User: The target is a bacterial DUF2470 domain-containing protein.

Target sequence: MAKKTLHTWEIDEIVQHMNEDHEDSLLLYARHHGGHTDAIEATLIDISQEACTLCIKALEGIKSVTIRLKRPVSDIKEAERGMVEMHFDALQGESFKSLERDLNAND

Starting minibinder: QRRRRRASRRARLRLLLAAYEELKAEFQEAVAEARAELQQGRISNPWKLPGLMSSFWRDIRRAFSEVERELRQ

Backbone model:
């Protein structure tokens, strides 16, 4: 029988791993995918087949943001791949913004 | 004299734009290669890829800064 959703133990494992080891990725997700460019901290509080939810700390206070996953996630391996892929998207996007800023600072 | 400075500034900006586009393309290609490796599913620790991309990004930033500095001389 095909598995369609994450078990609770899988969610707990993903959440713990991301918060312990990949705080930098979560912050990138919050800033880039979540659109909260003022975020200074982000934690993963939930993940489902189609989305993940971050708790973010920003200048205005604490809020949450839900980020839709590019493809459905049904196990830890798929979640890991999705998280790494989201990191690539965010890193590329934020890097290009940084280069563009430097270019524009040149008169 | 003013025309020469304006022409020199325009030439510098054109070269800087070209460097920006080239470096952006290099980073895009590197990210595309990392995505392909991730999709193959053979890498034992996929989180090594973000680390490599961050390291390459630092090299890209350094290269751009160096072009910027050279063009100011």
């Amino acid at each position: 029988m095909a598995k369609k959703t994450l078990h609770t133990w899988e969610i707990d494992e993903i959440v713990q791993h991301m918060n312990e080891d990949h705080e930098d990725s979560l912050l990138l997700y919050a800033r880039h995918h979540g659109g909260h460019t003022d975020a200074i901290e982000a934690t993963l509080i939930d993940i489902s087949q189609e989305a993940c939810t971050l708790c973010i700390k920003a200048l205005e206070g604490i809020k949450s943001v839900t980020i839709r996953l590019k493809r459905p996630v049904s196990d830890i391996k798929e979640a890991e791949r999705g998280m790494v892929e989201m990191h690539f998207d965010a890193l590329q996007g934020e890097s290009f913004k940084s280069l563009e800023r430097d270019l524009n600072a040149n008169d | 004299q003013r025309r020469r400075r304006r022409a020199s500034r325009r030439a510098r900006l054109r070269l800087l734009l070209a460097a920006y586009e080239e470096l952006k393309a290099e980073f895009q290609e590197a990210v595309a290669e990392a995505r392909a490796e991730l999709q193959q599913g053979r890498i034992s620790n996929p989180w090594k890829l973000p680390g490599l991309m961050s390291s390459f990004w630092r090299d890209i930033r350094r290269a751009f800064s160096e072009v910027e500095r050279e063009l100011r001389q």

Model: All structures and binding effects here are predictions from modelled interfaces, not measurements.

User: What does Ala34Val do in the binder's first helix?

Model: It is predicted to impair binding severely. Valine touches the target's Phe88 just as alanine does, but the binder settles differently, and its Arg12 and Leu16 lose the target's Asn106. The space beside Phe88 may be too tight for a branched side chain. The starting design remains the incumbent.

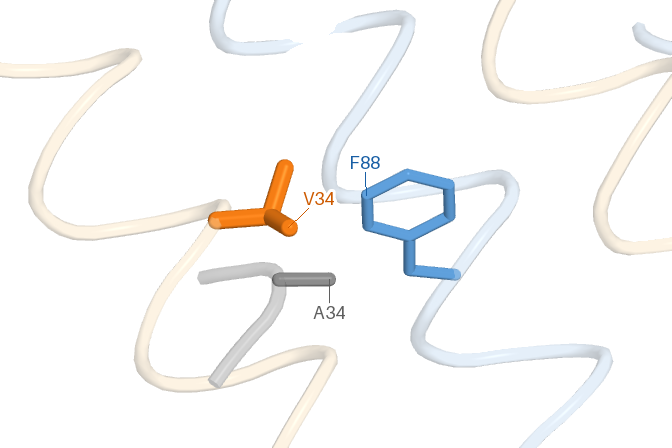
Ala34Val beside the target's Phe88, with the old side chain gray, the new one orange and target residues blue. Each close-up shows one of several predicted models, with close polar atoms joined by dashes; the text follows the consensus of the predictions, so the two can differ.

User: And Phe27Ile, in the same helix?

Model: This is predicted to be highly damaging, and the incumbent stays. Phenylalanine lies against the target's Leu91, Gln92, Ser95 and Phe96. With isoleucine, the binder cannot be placed reliably, so its new contacts are unknown. A smaller, branched side chain probably cannot cover the patch that the ring spans.

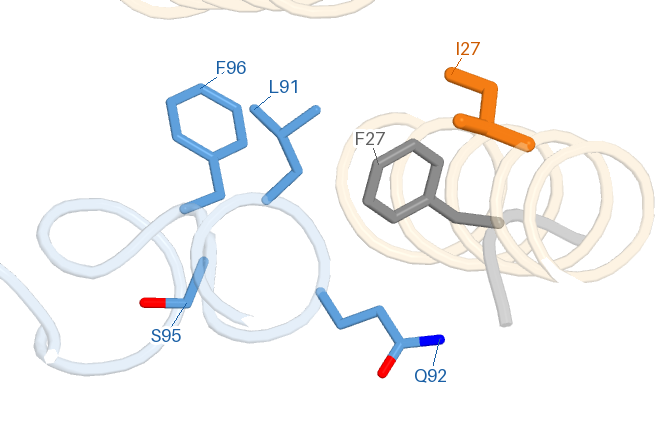
Phe27Ile with the target's Leu91, Gln92, Ser95 and Phe96.

User: How does Leu13Arg fare, near the beginning of that helix?

Model: It is predicted to improve binding, and this design becomes the incumbent. Leucine merely rests against the target's Asp107, whereas arginine keeps that contact and adds a salt bridge. A long, positive side chain plausibly suits this acidic end of the target. Elsewhere, the binder's Arg35 and Trp47 gain hydrogen bonds to the target's Gln92 and Glu80, respectively, which may contribute.

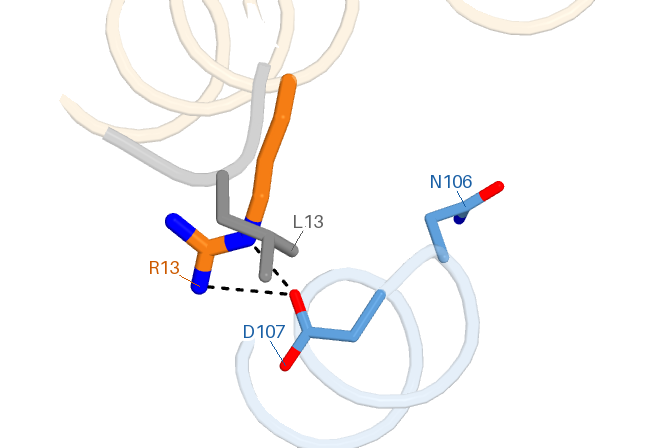
Leu13Arg near the target's Asn106 and Asp107.

User: What if the next step is Arg13Tyr?

Model: The edit is predicted to be tolerated, with no real gain, so Arg13 stays. Tyrosine gives up the salt bridge but lies along the target's Leu103, Asn106 and Asp107. Broader contact seems to make up for the lost charge pair, suggesting that this position has more than one way to engage the target.

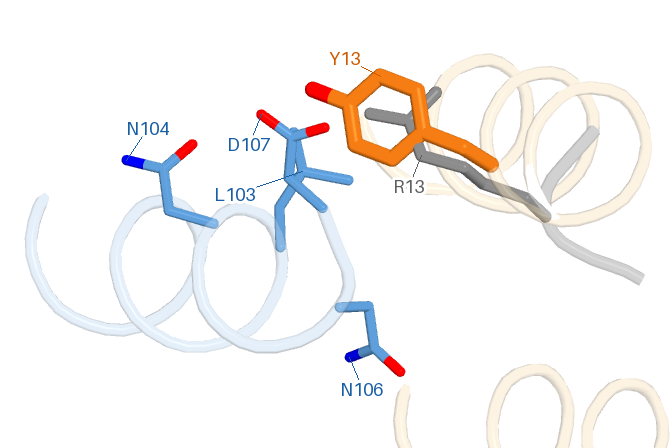
Arg13Tyr with the target's Leu103, Asn104, Asn106 and Asp107.

User: What about Trp57Val, in the second helix?

Model: Binding is predicted to be greatly impaired. Tryptophan stretches across the target's Leu91, Ser95 and Leu99, while valine reaches only Ser95. Losing the large ring probably leaves the leucines' hydrophobic surface poorly covered. The salt bridge from the binder's Arg13 also disappears. The incumbent keeps Trp57.

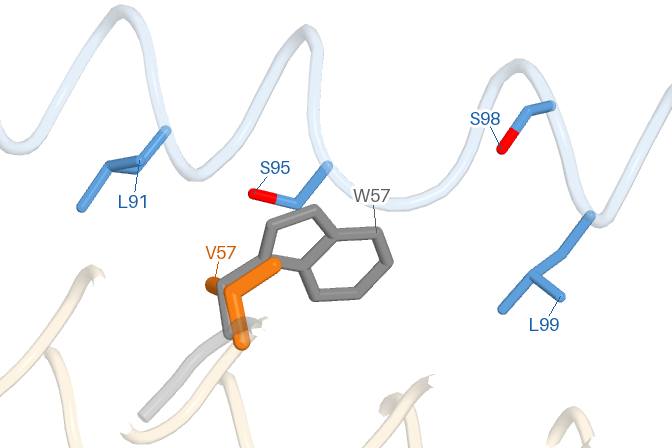
Trp57Val with the target's Leu91, Ser95, Ser98 and Leu99.

User: Back in the first helix, what does Phe27Val do?

Model: It is predicted to be very damaging, so Phe27 stays. In the incumbent, the ring meets the target's Leu91, Gln92 and Phe96; valine retains only Phe96. Together with the isoleucine result, this suggests that hydrophobicity alone is insufficient here, and that the ring's reach and flat shape matter.

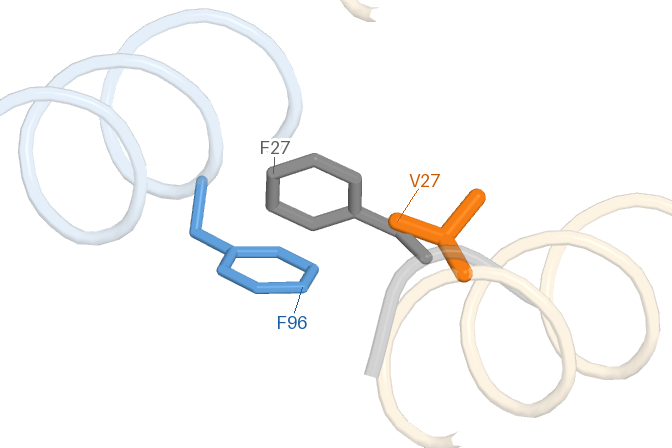
Phe27Val near the target's Phe96, with the old binder superimposed on the new pose.

User: And Leu49Ile, early in the second helix?

Model: The swap is predicted to impair binding sharply and is not kept. Leucine touches the target's Val84 and Phe88, but isoleucine holds only Phe88. The two side chains are the same size, so shape is the likely cause: isoleucine branches closer to the backbone, which may fit this spot poorly and is less favorable in a helix.

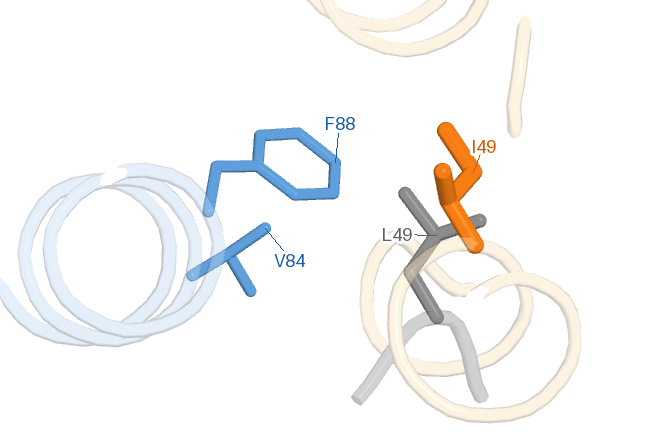
Leu49Ile beside the target's Val84 and Phe88.

User: How about Leu17Val, in the first helix?

Model: That is predicted to be neutral, leaving the incumbent in place. Leucine only grazes the target's Leu103, while valine sits more firmly against it. Meanwhile, the binder's Phe27 and Arg35 lose their contacts with the target's Gln92. The gains and losses may cancel at what looks like a forgiving edge position.

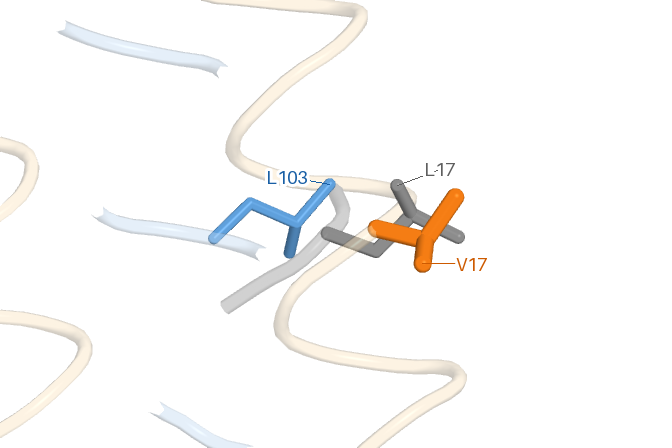
Leu17Val next to the target's Leu103.

User: What happens with Leu49Ser?

Model: It is predicted to be severely damaging, and Leu49 stays. No dependable binding arrangement emerges for this variant. Small, polar serine is presumably a poor replacement against the target's nonpolar Val84 and Phe88. With isoleucine also faring badly, the position appears to need both leucine's hydrophobicity and its shape.

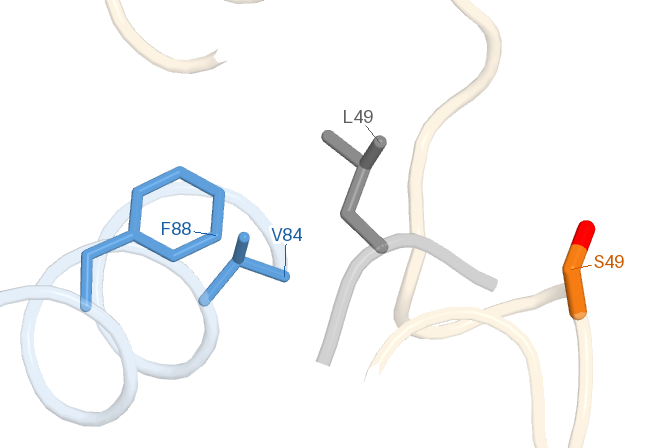
Leu49Ser with the target's Val84 and Phe88, the variant superimposed on the earlier design's pose.

User: And its neighbor, with Pro50Ala?

Model: This edit is predicted to be advantageous, and it joins Arg13 in the new incumbent. Proline touches the target's Val84 and His87, with a backbone hydrogen bond to His87. Alanine keeps that bond and stays against His87, but lets go of Val84. The local contacts do not explain the gain. Alanine may let the second helix settle better, and the binder's Tyr20 and Trp57 do now reach the target's Phe96.

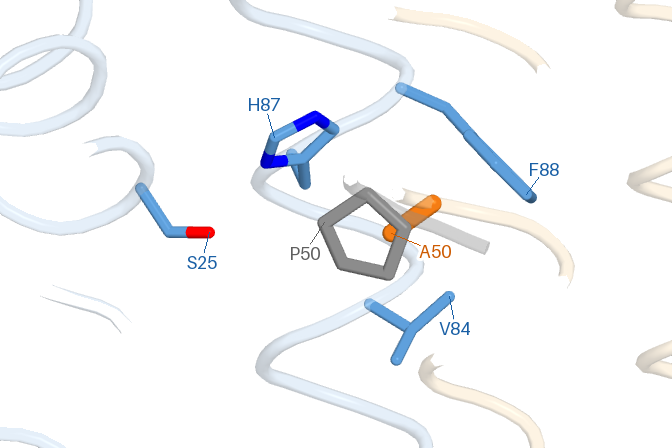
Pro50Ala with the target's Ser25, Val84, His87 and Phe88.

User: What does Arg35Asn do in the first helix?

Model: It is predicted to impair binding, so the incumbent stands. Arginine touches the target's Phe88, forms a salt bridge with Asp89 and hydrogen bonds to Gln92, though it also sits near the positive Lys70. Short, neutral asparagine keeps only the Phe88 contact. The lost polar interactions apparently outweigh any relief from charge repulsion.

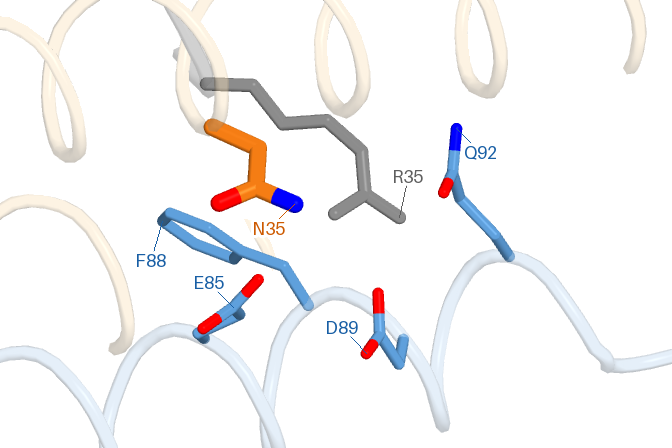
Arg35Asn with the target's Glu85, Phe88, Asp89 and Gln92.

User: One turn further along, what about Leu38Tyr?

Model: Tyrosine is predicted to be strongly damaging and is not carried forward. Leucine nestles among the target's Arg81, Val84 and Glu85. Tyrosine instead meets Val84 and Phe88, and the binder moves, with its Phe27 losing the target's Phe96. The longer, rigid ring probably cannot fit where leucine does.

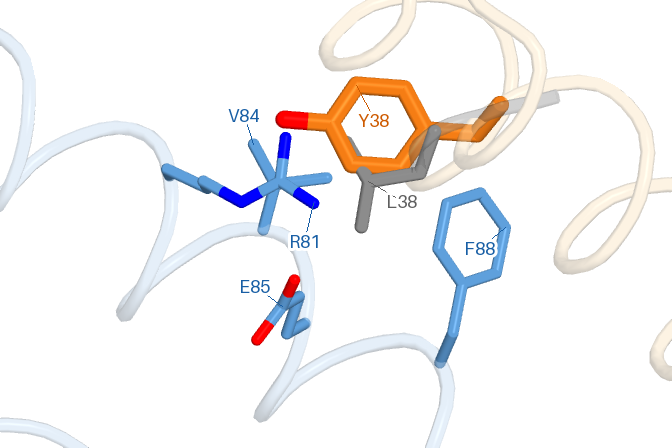
Leu38Tyr with the target's Arg81, Val84, Glu85 and Phe88.

User: How does Ser65Arg fare, late in the second helix?

Model: Predicted binding is essentially unchanged, as is the incumbent. Serine has no consistent contact with the target, and arginine only brushes its Asp102. Opposite charges can attract, but this pair seems too loosely engaged to help.

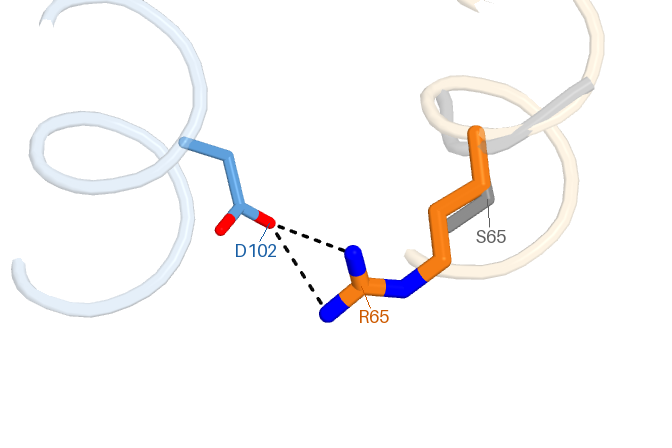
Ser65Arg near the target's Asp102.

User: And Ala32Gly, in the middle of the first helix?

Model: It is predicted to be tolerated without benefit, so Ala32 stays. Neither residue makes lasting contact with the target, which probably explains the indifference. Glycine generally destabilizes helices, but no such cost is evident in this prediction.

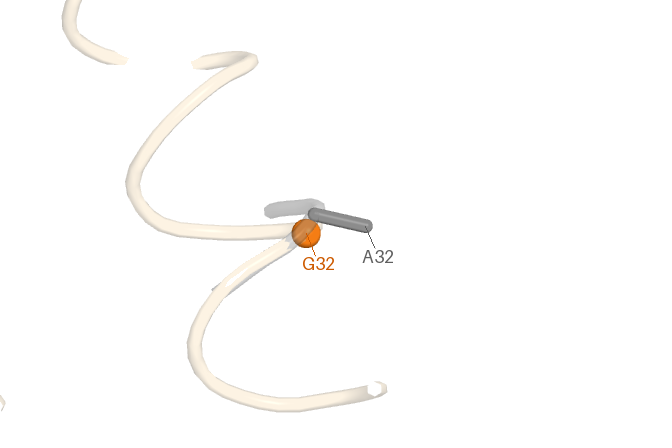
Ala32Gly, with no target residue close enough to be drawn.

User: What does Ala50Phe do?

Model: It is predicted to impair binding drastically, and the incumbent retains Ala50. Alanine sits against the target's His87, with its backbone hydrogen bonded to that residue. The phenylalanine variant yields no trustworthy model of the complex. Since compact proline and alanine both fit, the likely problem is too little room for a ring.

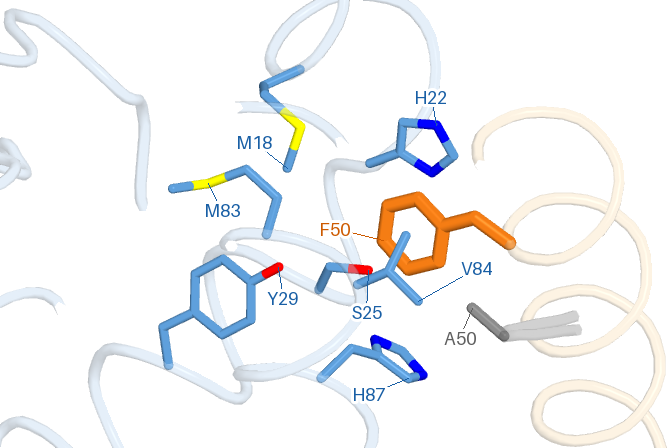
Ala50Phe with the target's Met18, His22, Ser25, Tyr29, Met83, Val84 and His87.

User: What about Gln28Thr, in the first helix?

Model: This is predicted to be about neutral and is not adopted. Glutamine skims the target's Gln92, and threonine lightly touches Gln92 and Phe96. The binder's Tyr20 and Trp57 lose the target's Phe96 with little apparent cost, which cautions against crediting those contacts for the gain from Pro50Ala.

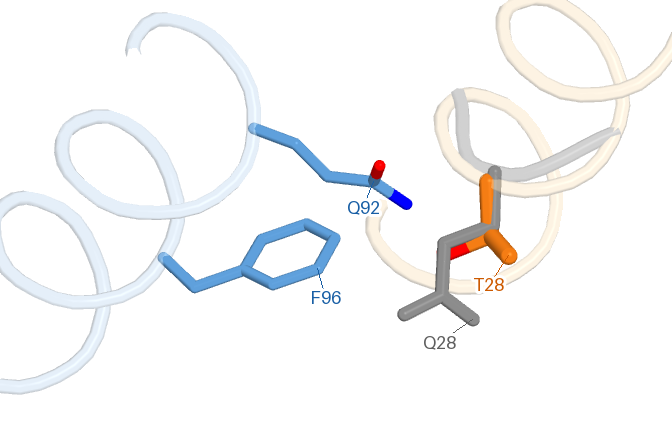
Gln28Thr near the target's Gln92 and Phe96.

User: Which design comes out best overall?

Model: The one carrying Leu13Arg and Pro50Ala. It is predicted to bind better than the starting design, and its interface is modelled with confidence.

Its sequence is: QRRRRRASRRARRRLLLAAYEELKAEFQEAVAEARAELQQGRISNPWKLAGLMSSFWRDIRRAFSEVERELRQ

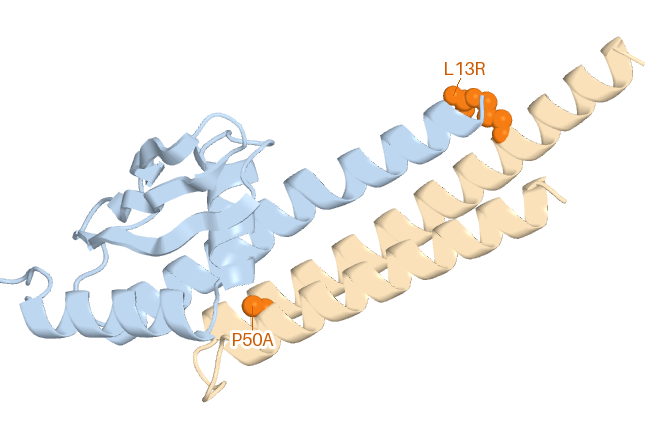
The whole final complex, with the target pale blue, the binder pale orange and the side chains that differ from the start as orange spheres.

User: What does this target want from a binder?

Model: The predictions favor a closely fitted, largely hydrophobic surface along the target's helical stretch from Glu80 to Asn106. Large aromatic side chains suit binder positions 27 and 57: Phe27 covers the target's Leu91, Gln92 and Phe96, and Trp57 spans its Leu91 to Leu99. Leucine suits binder positions 38 and 49, near the target's Val84 and Phe88. Alanine suits positions 34 and 50, where the target's Phe88 and His87 seem to leave little room. The binder's Tyr20 and Trp47 also make broad contacts, but no step tests them.

Around this core, the predictions favor arginine at binder position 35, pairing with the target's Asp89 and Gln92, and either arginine or tyrosine at 13, beside its Asp107. Binder positions 17, 28, 32 and 65 accept the edits tried but gain nothing.

They argue against shrinking the aromatics at 27 and 57, adding bulk at 34, 38 or 50, or trading Arg35 for a short, neutral residue. Even swapping leucine for isoleucine at 49 is predicted to cost much of the fit, so shape matters here as well as hydrophobicity.